# Designing a minibinder against an SRPBCC family protein

An exposed tryptophan lies on a strand of this site, with phenylalanines, leucines and arginines nearby. The target is an SRPBCC family protein from Actinomycetes, possibly one domain of it. Every structure here was modeled, so each effect on binding is a prediction rather than a measurement.

Target sequence: MAFRTFQQTSVVAAGTDMVWERITDFAGINEELMPLMRMRVPRAHRGTTVANVPVGASLGRVWIFYLGFLPLDYDRLTLTELEPGSHFQEVSTMLSMRRWEHRRELRRLDDGRTEVTDTIGFEPRIRFLAGLLEPVVRHLFAHRHRRLVRHFGG

Starting binder, 68 residues: DPRPLSPSLRRRLRRVFRRYYREMLDGDDDDDAARANFRIYAILRRFASRGYSLRDLYRVARAAYEEA

Predicted structure:
Amino acid sequence: MAFRTFQQTSVVAAGTDMVWERITDFAGINEELMPLMRMRVPRAHRGTTVANVPVGASLGRVWIFYLGFLPLDYDRLTLTELEPGSHFQEVSTMLSMRRWEHRRELRRLDDGRTEVTDTIGFEPRIRFLAGLLEPVVRHLFAHRHRRLVRHFGG
Amino acid sequence: DPRPLSPSLRRRLRRVFRRYYREMLDGDDDDDAARANFRIYAILRRFASRGYSLRDLYRVARAAYEEA
Repeated sequence: MAFRTFQQTSVVAAGTDMVWERITDFAGINEELMPLMRMRVPRAHRGTTVANVPVGASLGRVWIFYLGFLPLDYDRLTLTELEPGSHFQEVSTMLSMRRWEHRRELRRLDDGRTEVTDTIGFEPRIRFLAGLLEPVVRHLFAHRHRRLVRHFGG
Repeated sequence: DPRPLSPSLRRRLRRVFRRYYREMLDGDDDDDAARANFRIYAILRRFASRGYSLRDLYRVARAAYEEA
């Protein structure tokens, strides 16, 4: 079994529009990832956000750098769904992954806070590494969620 | 004691790293980009094994990354 999936959910003390703006901007995404990682959009797509990529289009190789500068992987980031203020989904390939699925959903709570849910699915190109890679990917998303909660308040 | 990077070696390494970072970021071919990725690590490993400080090598690579 090579395909792995899991979810991570957190609640932040901000409205969905404010959260949406941060989580679709690459500067905001990198605040979630740092200091562990940094994404870099190709020069041709500088200024692009997740919210303004046409569905079905790819941003090319979005490289991921460990500690901000050591090459780790790339994401051929390809959006399959985009609903502004609500959710997006990518179904992409990576250097290390045959398939990478990532859905991020926002839900407004009754008290005005926002629930952020990430659903991740992946299949490594080296299939037997899936068991070793799942804790790493889980740790990355736990880190991202801690950074979001720290930023907005929980 | 780690070997110091001479100014000329520092400049050469910075230029080589910068070329590979640019190929990774903006090159057309995925296989060339992946190869450039591996070559950055091969250089880091090669010079570390020759006794150069990993901290100094990372500093040069980071500077090249920022320039790319």

Each step mutated the running best and was compared with it. Residues belong to the binder unless marked as the target's.

## Step 1: Y21→E/A61→L

In helix 1, Y21 lay against target F65 and P71 and hydrogen-bonded to the target F69 backbone. In helix 3, A61 touched target F69. The predicted effect was strongly negative. E21 held no lasting contact, and L61 only grazed target L70. A carboxylate probably suited this hydrophobic patch poorly, although neither mutation was tested alone.

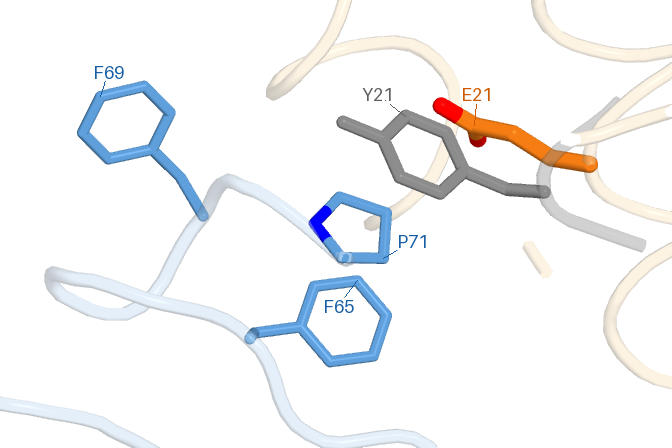
Y21→E beside target F65, F69 and P71, with the old side chain gray, the new one orange and target residues blue. Here and below, any dashes link polar atoms that lie close in one sampled model; the text goes by what most predictions agree on, which may be fewer bonds.

## Step 2: E23→Q/E66→Q

E23 in helix 1 brushed target R61, while E66 in helix 3 formed a salt bridge with target R38. The variant ranked lower. Q23 remained marginal and Q66 lost its partner, suggesting that this arginine favored a charged neighbor over an amide.

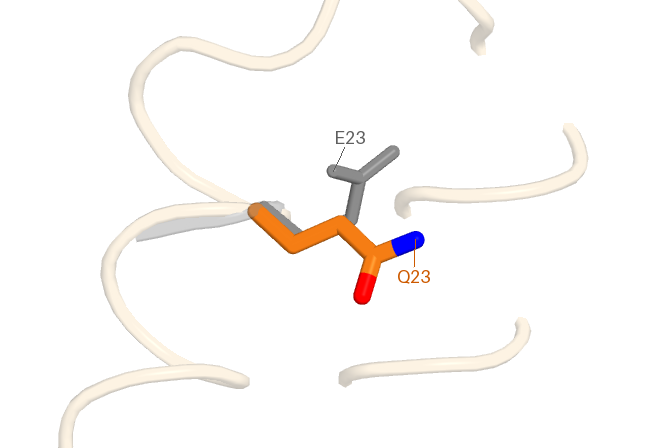
E23→Q, with no target residue near enough to draw.

## Step 3: Y58→W/R62→V

Both positions sit in helix 3, where Y58 covered target F69 and L70, and R62 leaned on target F69. This pair scored far below the running best. W58 kept its partners, but V62 fell out of contact and Y21 lost its hold on target F65 and F69. Valine may have been too short, or tryptophan too bulky.

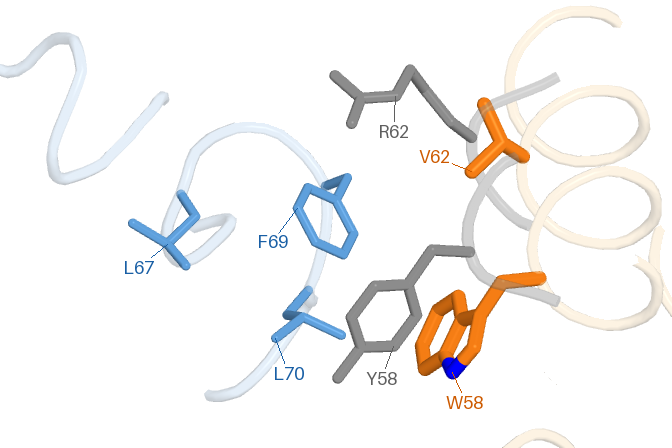
Y58→W/R62→V with target L67, F69 and L70.

## Step 4: M24→Y/L25→M/D26→E/G27→E

At the end of helix 1, M24 touched target W63, F65 and P71, with backbone hydrogen bonds to target R61 and W63. L25 met target R40, W63 and F65, D26 paired with target R43, and the loop's G27 backbone bonded to target R61. The design ranked much lower. Y24 lost its backbone bonds and E26 kept only the salt bridge, while M25 and E27 retained their partners. Larger side chains perhaps crowded this turn.

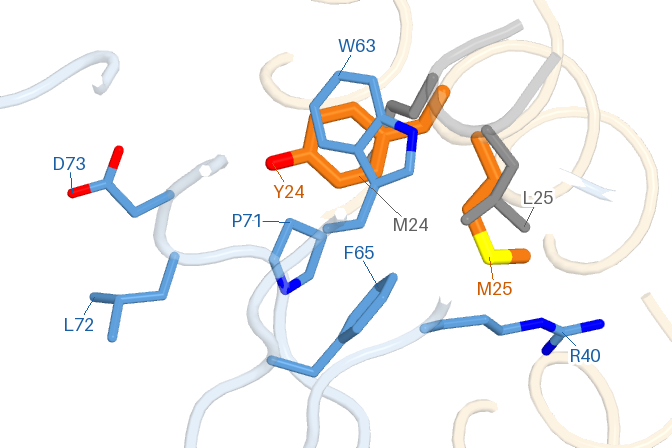
M24→Y/L25→M with target R40, W63, F65, P71, L72 and D73.

## Step 5: Y41→I/Y58→V

Y41 in helix 2 rested on target L70 and P71 and hydrogen-bonded to the latter's backbone. Y58 in helix 3 covered target F69 and L70. The predicted effect was sharply negative, and no reliable binding pose emerged. Short, branched side chains likely lacked the tyrosines' reach and could not supply a hydroxyl.

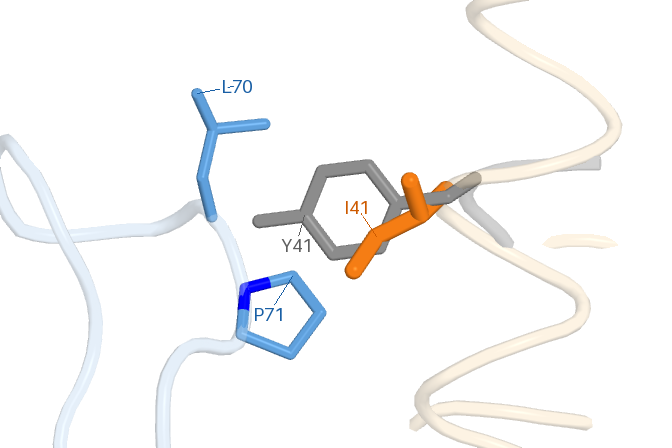
Y41→I with target L70 and P71.

## Step 6: R22→D/M24→I

In helix 1, R22 had no stable partner, whereas M24 lay on target W63, F65 and P71. The variant scored above the starting design and became the running best. D22 formed a salt bridge with target R43. I24 let go of target R61 and F65 but kept target W63 and P71. Reversing the charge beside an arginine plausibly helped, though isoleucine may have contributed.

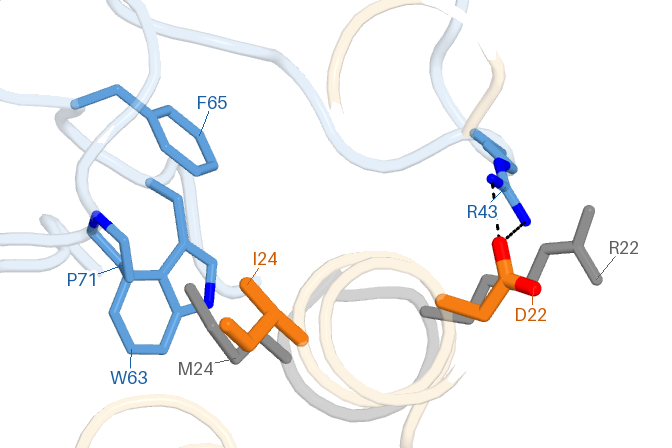
R22→D/M24→I with target R43, W63, F65 and P71.

## Step 7: G27→S/A34→V/N37→A/A61→L

The loop's G27 bonded to target R61 through its backbone. In helix 2, A34 had no steady partner and N37 touched target W63 and P71, while A61 in helix 3 met target F69. The predicted effect was positive, and all four mutations were carried forward. V34 reached target L95, and the others kept their partners. The added hydrophobic contact and a nonpolar alanine beside the tryptophan were plausible causes.

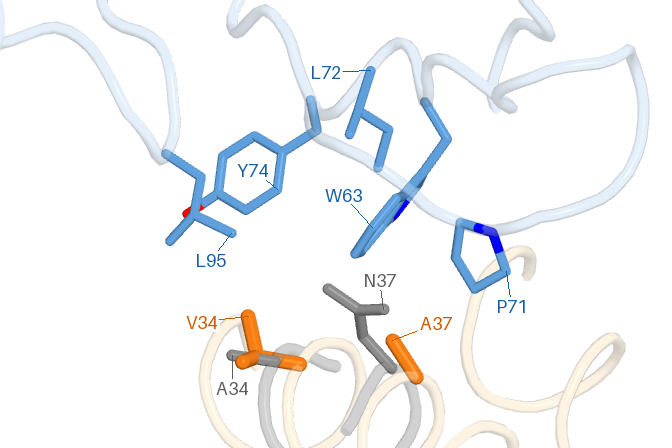
A34→V/N37→A with target W63, P71, L72, Y74 and L95.

## Step 8: D29→T/L61→A

D29 in the loop skimmed target R61, and L61 in helix 3 touched target F69. The ranking was essentially unchanged, so the running best stayed. T29 remained peripheral and A61 still met target F69, suggesting that leucine's extra bulk mattered little.

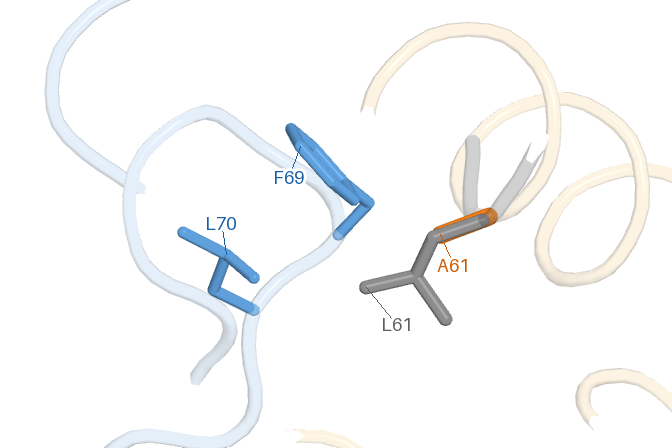
L61→A with target F69 and L70.

## Step 9: I40→M/Y41→M

In helix 2, I40 only grazed target P71, while Y41 lay across target L70 and P71. The double mutant ranked lower. M40 gained contact with target P71, but M41 moved to target L70 and L72 and lost the hydrogen bond to the target backbone. Flexible hydrophobic chains apparently could not replace the tyrosine's ring and hydroxyl.

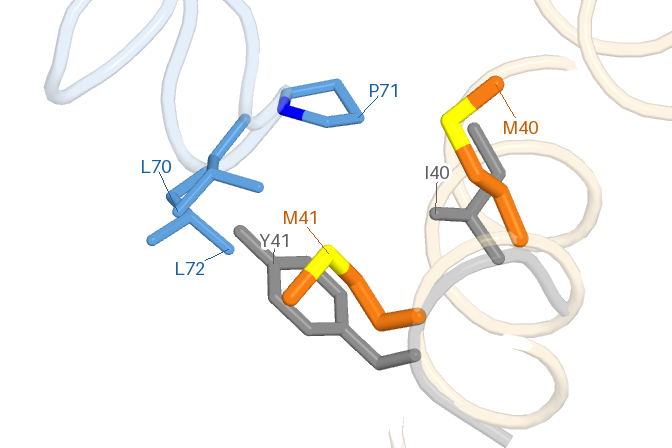
I40→M/Y41→M with target L70, P71 and L72.

## Step 10: Y21→F/L25→K/L61→A/R62→S

In helix 1, Y21 engaged target F65 and the target F69 backbone, and L25 touched target R40, R43 and F65. L61 and R62 in helix 3 flanked target F69. The result scored well below the running best, in a shifted pose. F21 moved to target W63, K25 brushed target G60 and R61, A61 lost contact, and S62 bonded to target R40. Losing the hydroxyl or placing lysine among arginines could each have dislodged the binder.

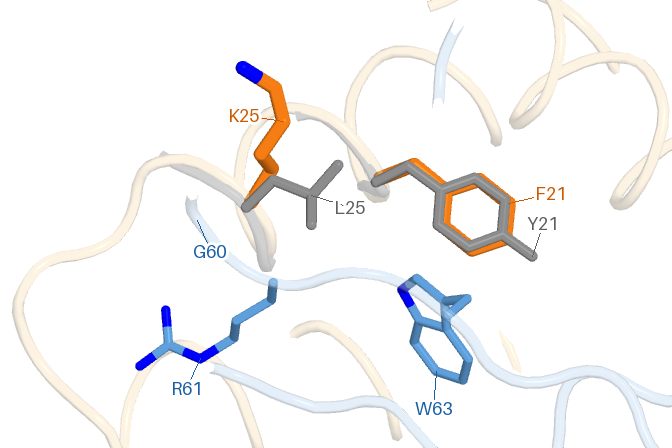
Y21→F/L25→K with target G60, R61 and W63, the old binder overlaid on the new pose.

## Step 11: D29→K/V34→D

The loop's D29 was on the fringe of target R61, and V34 in helix 2 touched target L95. The predicted effect was negative. K29 had no steady partner. D34 traded its hydrophobic contact for a salt bridge with target R61, and I24 and S27 lost their backbone bonds. The new ion pair apparently did not offset these losses or the added positive charge.

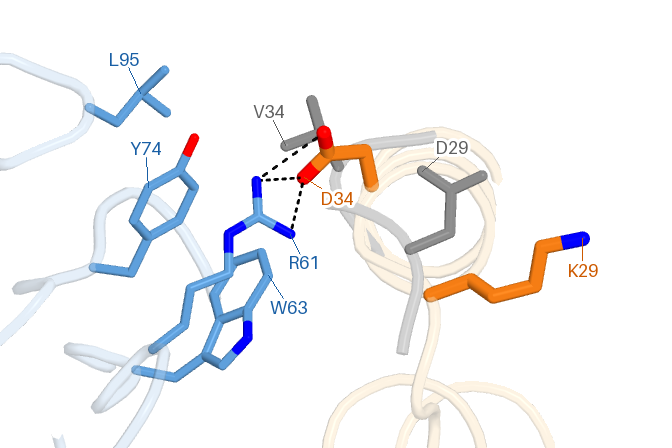
D29→K/V34→D with target R61, W63, Y74 and L95.

## Step 12: I24→P/D26→K/L44→I/A68→V

In helix 1, I24 sat on target W63 and P71, and D26 paired with target R43. L44 in helix 2 skimmed target L70, and the terminal A68 backbone bonded to target R40 and R43. The variant ranked far lower, and its placement was uncertain. Proline may have distorted the helix end, and lysine would be expected to repel target R43.

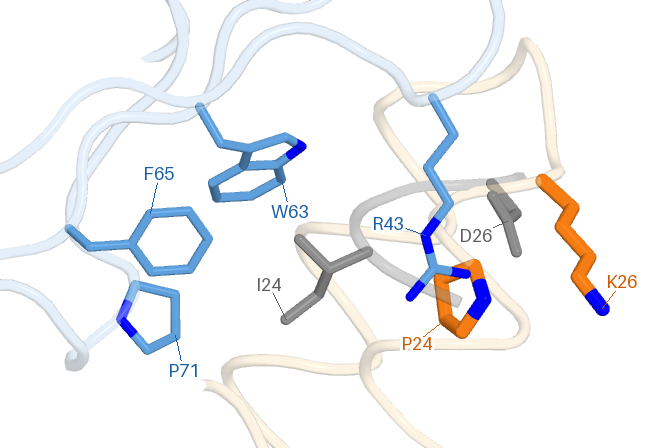
I24→P/D26→K overlaid on the earlier pose, with target R43, W63, F65 and P71.

## Step 13: L61→A/Y65→H

In helix 3, L61 touched target F69. Y65 lay among target R38, R40, F65 and F69, hydrogen-bonding to both arginines. The predicted effect was neutral, and the mutations were not kept. A61 held its contact. H65 retained most of the packing and bonded to target R40 and the target G68 backbone, so another polar ring seemed adequate.

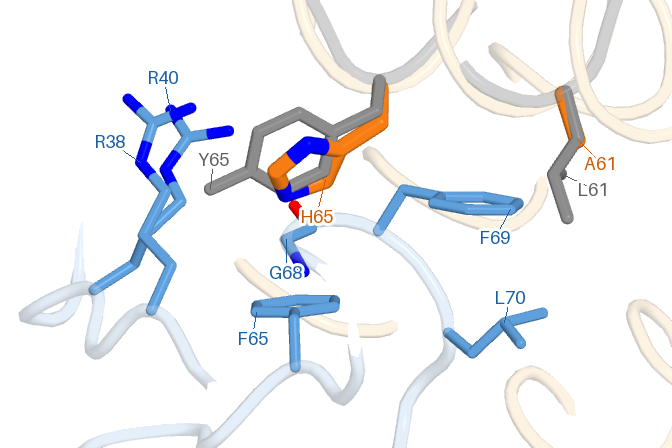
L61→A/Y65→H with target R38, R40, F65, G68, F69 and L70.

## Step 14: D26→E/S27→T

D26 at the end of helix 1 paired with target R43, and the loop's S27 backbone bonded to target R61. The variant scored level with the running best, which stayed. Both interactions survived, probably because the charge and backbone groups were conserved. I24 lost its bond to target W63 without evident cost.

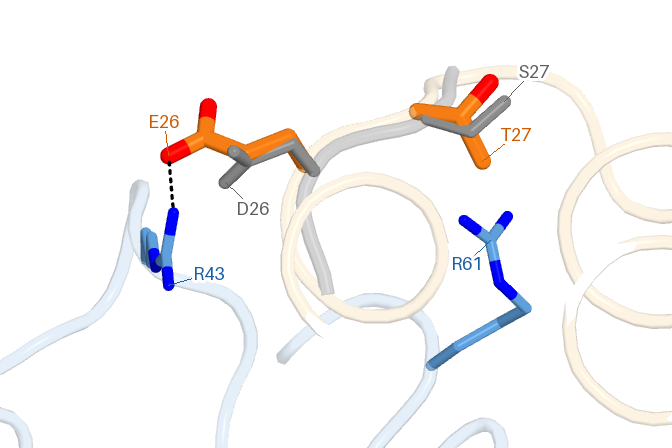
D26→E/S27→T with target R43 and R61.

## Step 15: D30→N/A33→T/L44→I/Y65→N

In helix 2, D30 formed salt bridges with target R61 and R76, A33 touched target W63, and L44 grazed target L70. Y65 in helix 3 spanned target R38, R40, F65 and F69. The combination scored below the running best. N30 kept only a backbone bond to target R61, and N65 touched only target F69. T33 held its contact, while I44 had none. The missing charge and ring were the likeliest causes.

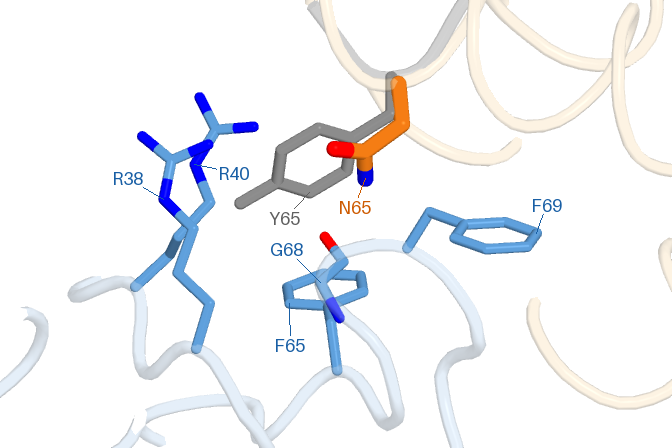
Y65→N with target R38, R40, F65, G68 and F69.

## Step 16: L25→R/R62→L/Y65→F/E66→A

L25 in helix 1 touched target R40, R43 and F65. In helix 3, R62 met target F69, while Y65 and E66 made polar contacts with target R38. The predicted effect was heavily negative, and modeling gave no dependable pose. Adding an arginine near target arginines while removing a hydroxyl and a carboxylate probably spoiled the polar match.

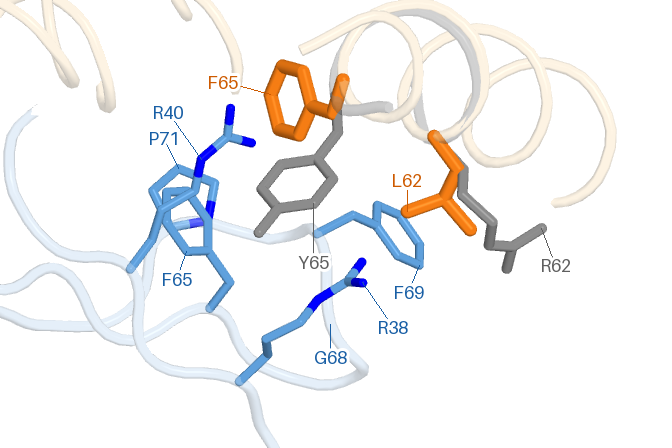
R62→L/Y65→F overlaid on the earlier pose, with target R38, R40, F65, G68, F69 and P71.

## Step 17: L25→I/D29→Y

L25 in helix 1 rested against target R40, R43 and F65, and the loop's D29 brushed target R61. The pair ranked much lower. I25 lost target R43, and Y29 stayed marginal. D22's salt bridge and the backbone bonds of I24 and S27 also disappeared. Isoleucine's branching may have disturbed the turn, but the contacts did not fully explain so large a drop.

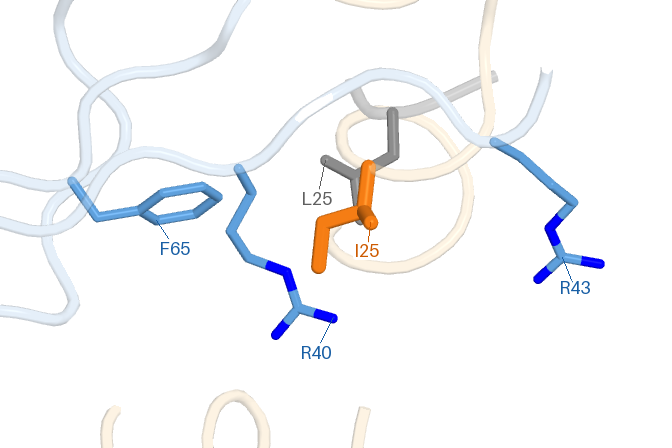
L25→I with target R40, R43 and F65.

## The resulting design

The best design came from step 7 and carried R22→D/M24→I/G27→S/A34→V/N37→A/A61→L. It ranked far higher than the start, with a confidently predicted interface.

Final binder: DPRPLSPSLRRRLRRVFRRYYDEILDSDDDDDAVRAAFRIYAILRRFASRGYSLRDLYRVLRAAYEEA

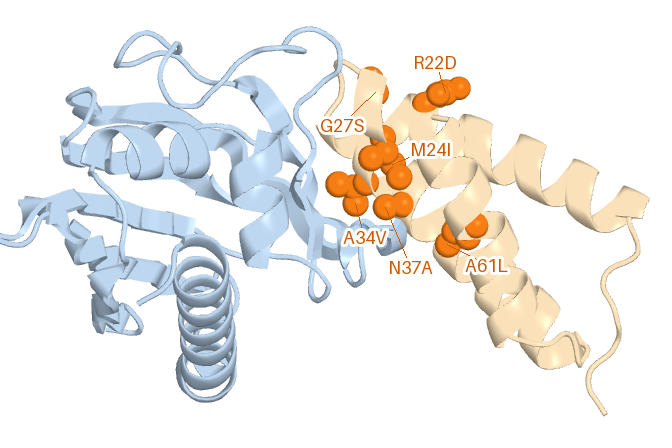
The final complex, with the target pale blue, the binder pale orange and mutated side chains as orange spheres.

## What this target wants

The predictions favored a hydrophobic center with an acidic rim. Tyrosines at 21, 41 and 58 covered target F65, F69, L70 and P71, with Y21 and Y41 also bonding to the target backbone. I24, A33 and A37 suited target W63, and V34 reached target L95. Position 65 accepted tyrosine or histidine, and position 61 alanine or leucine. Every variant replacing L25 or R62 ranked much lower, though always with other mutations present.

At the rim, the models favored acids at 22 and 26 for target R43, at 30 for target R61 and R76, and at 66 for target R38. They disfavored variants that removed those charges, added positive charge at 25, 26 or 29, put proline or tyrosine at 24, or swapped the contact tyrosines for nonaromatic residues.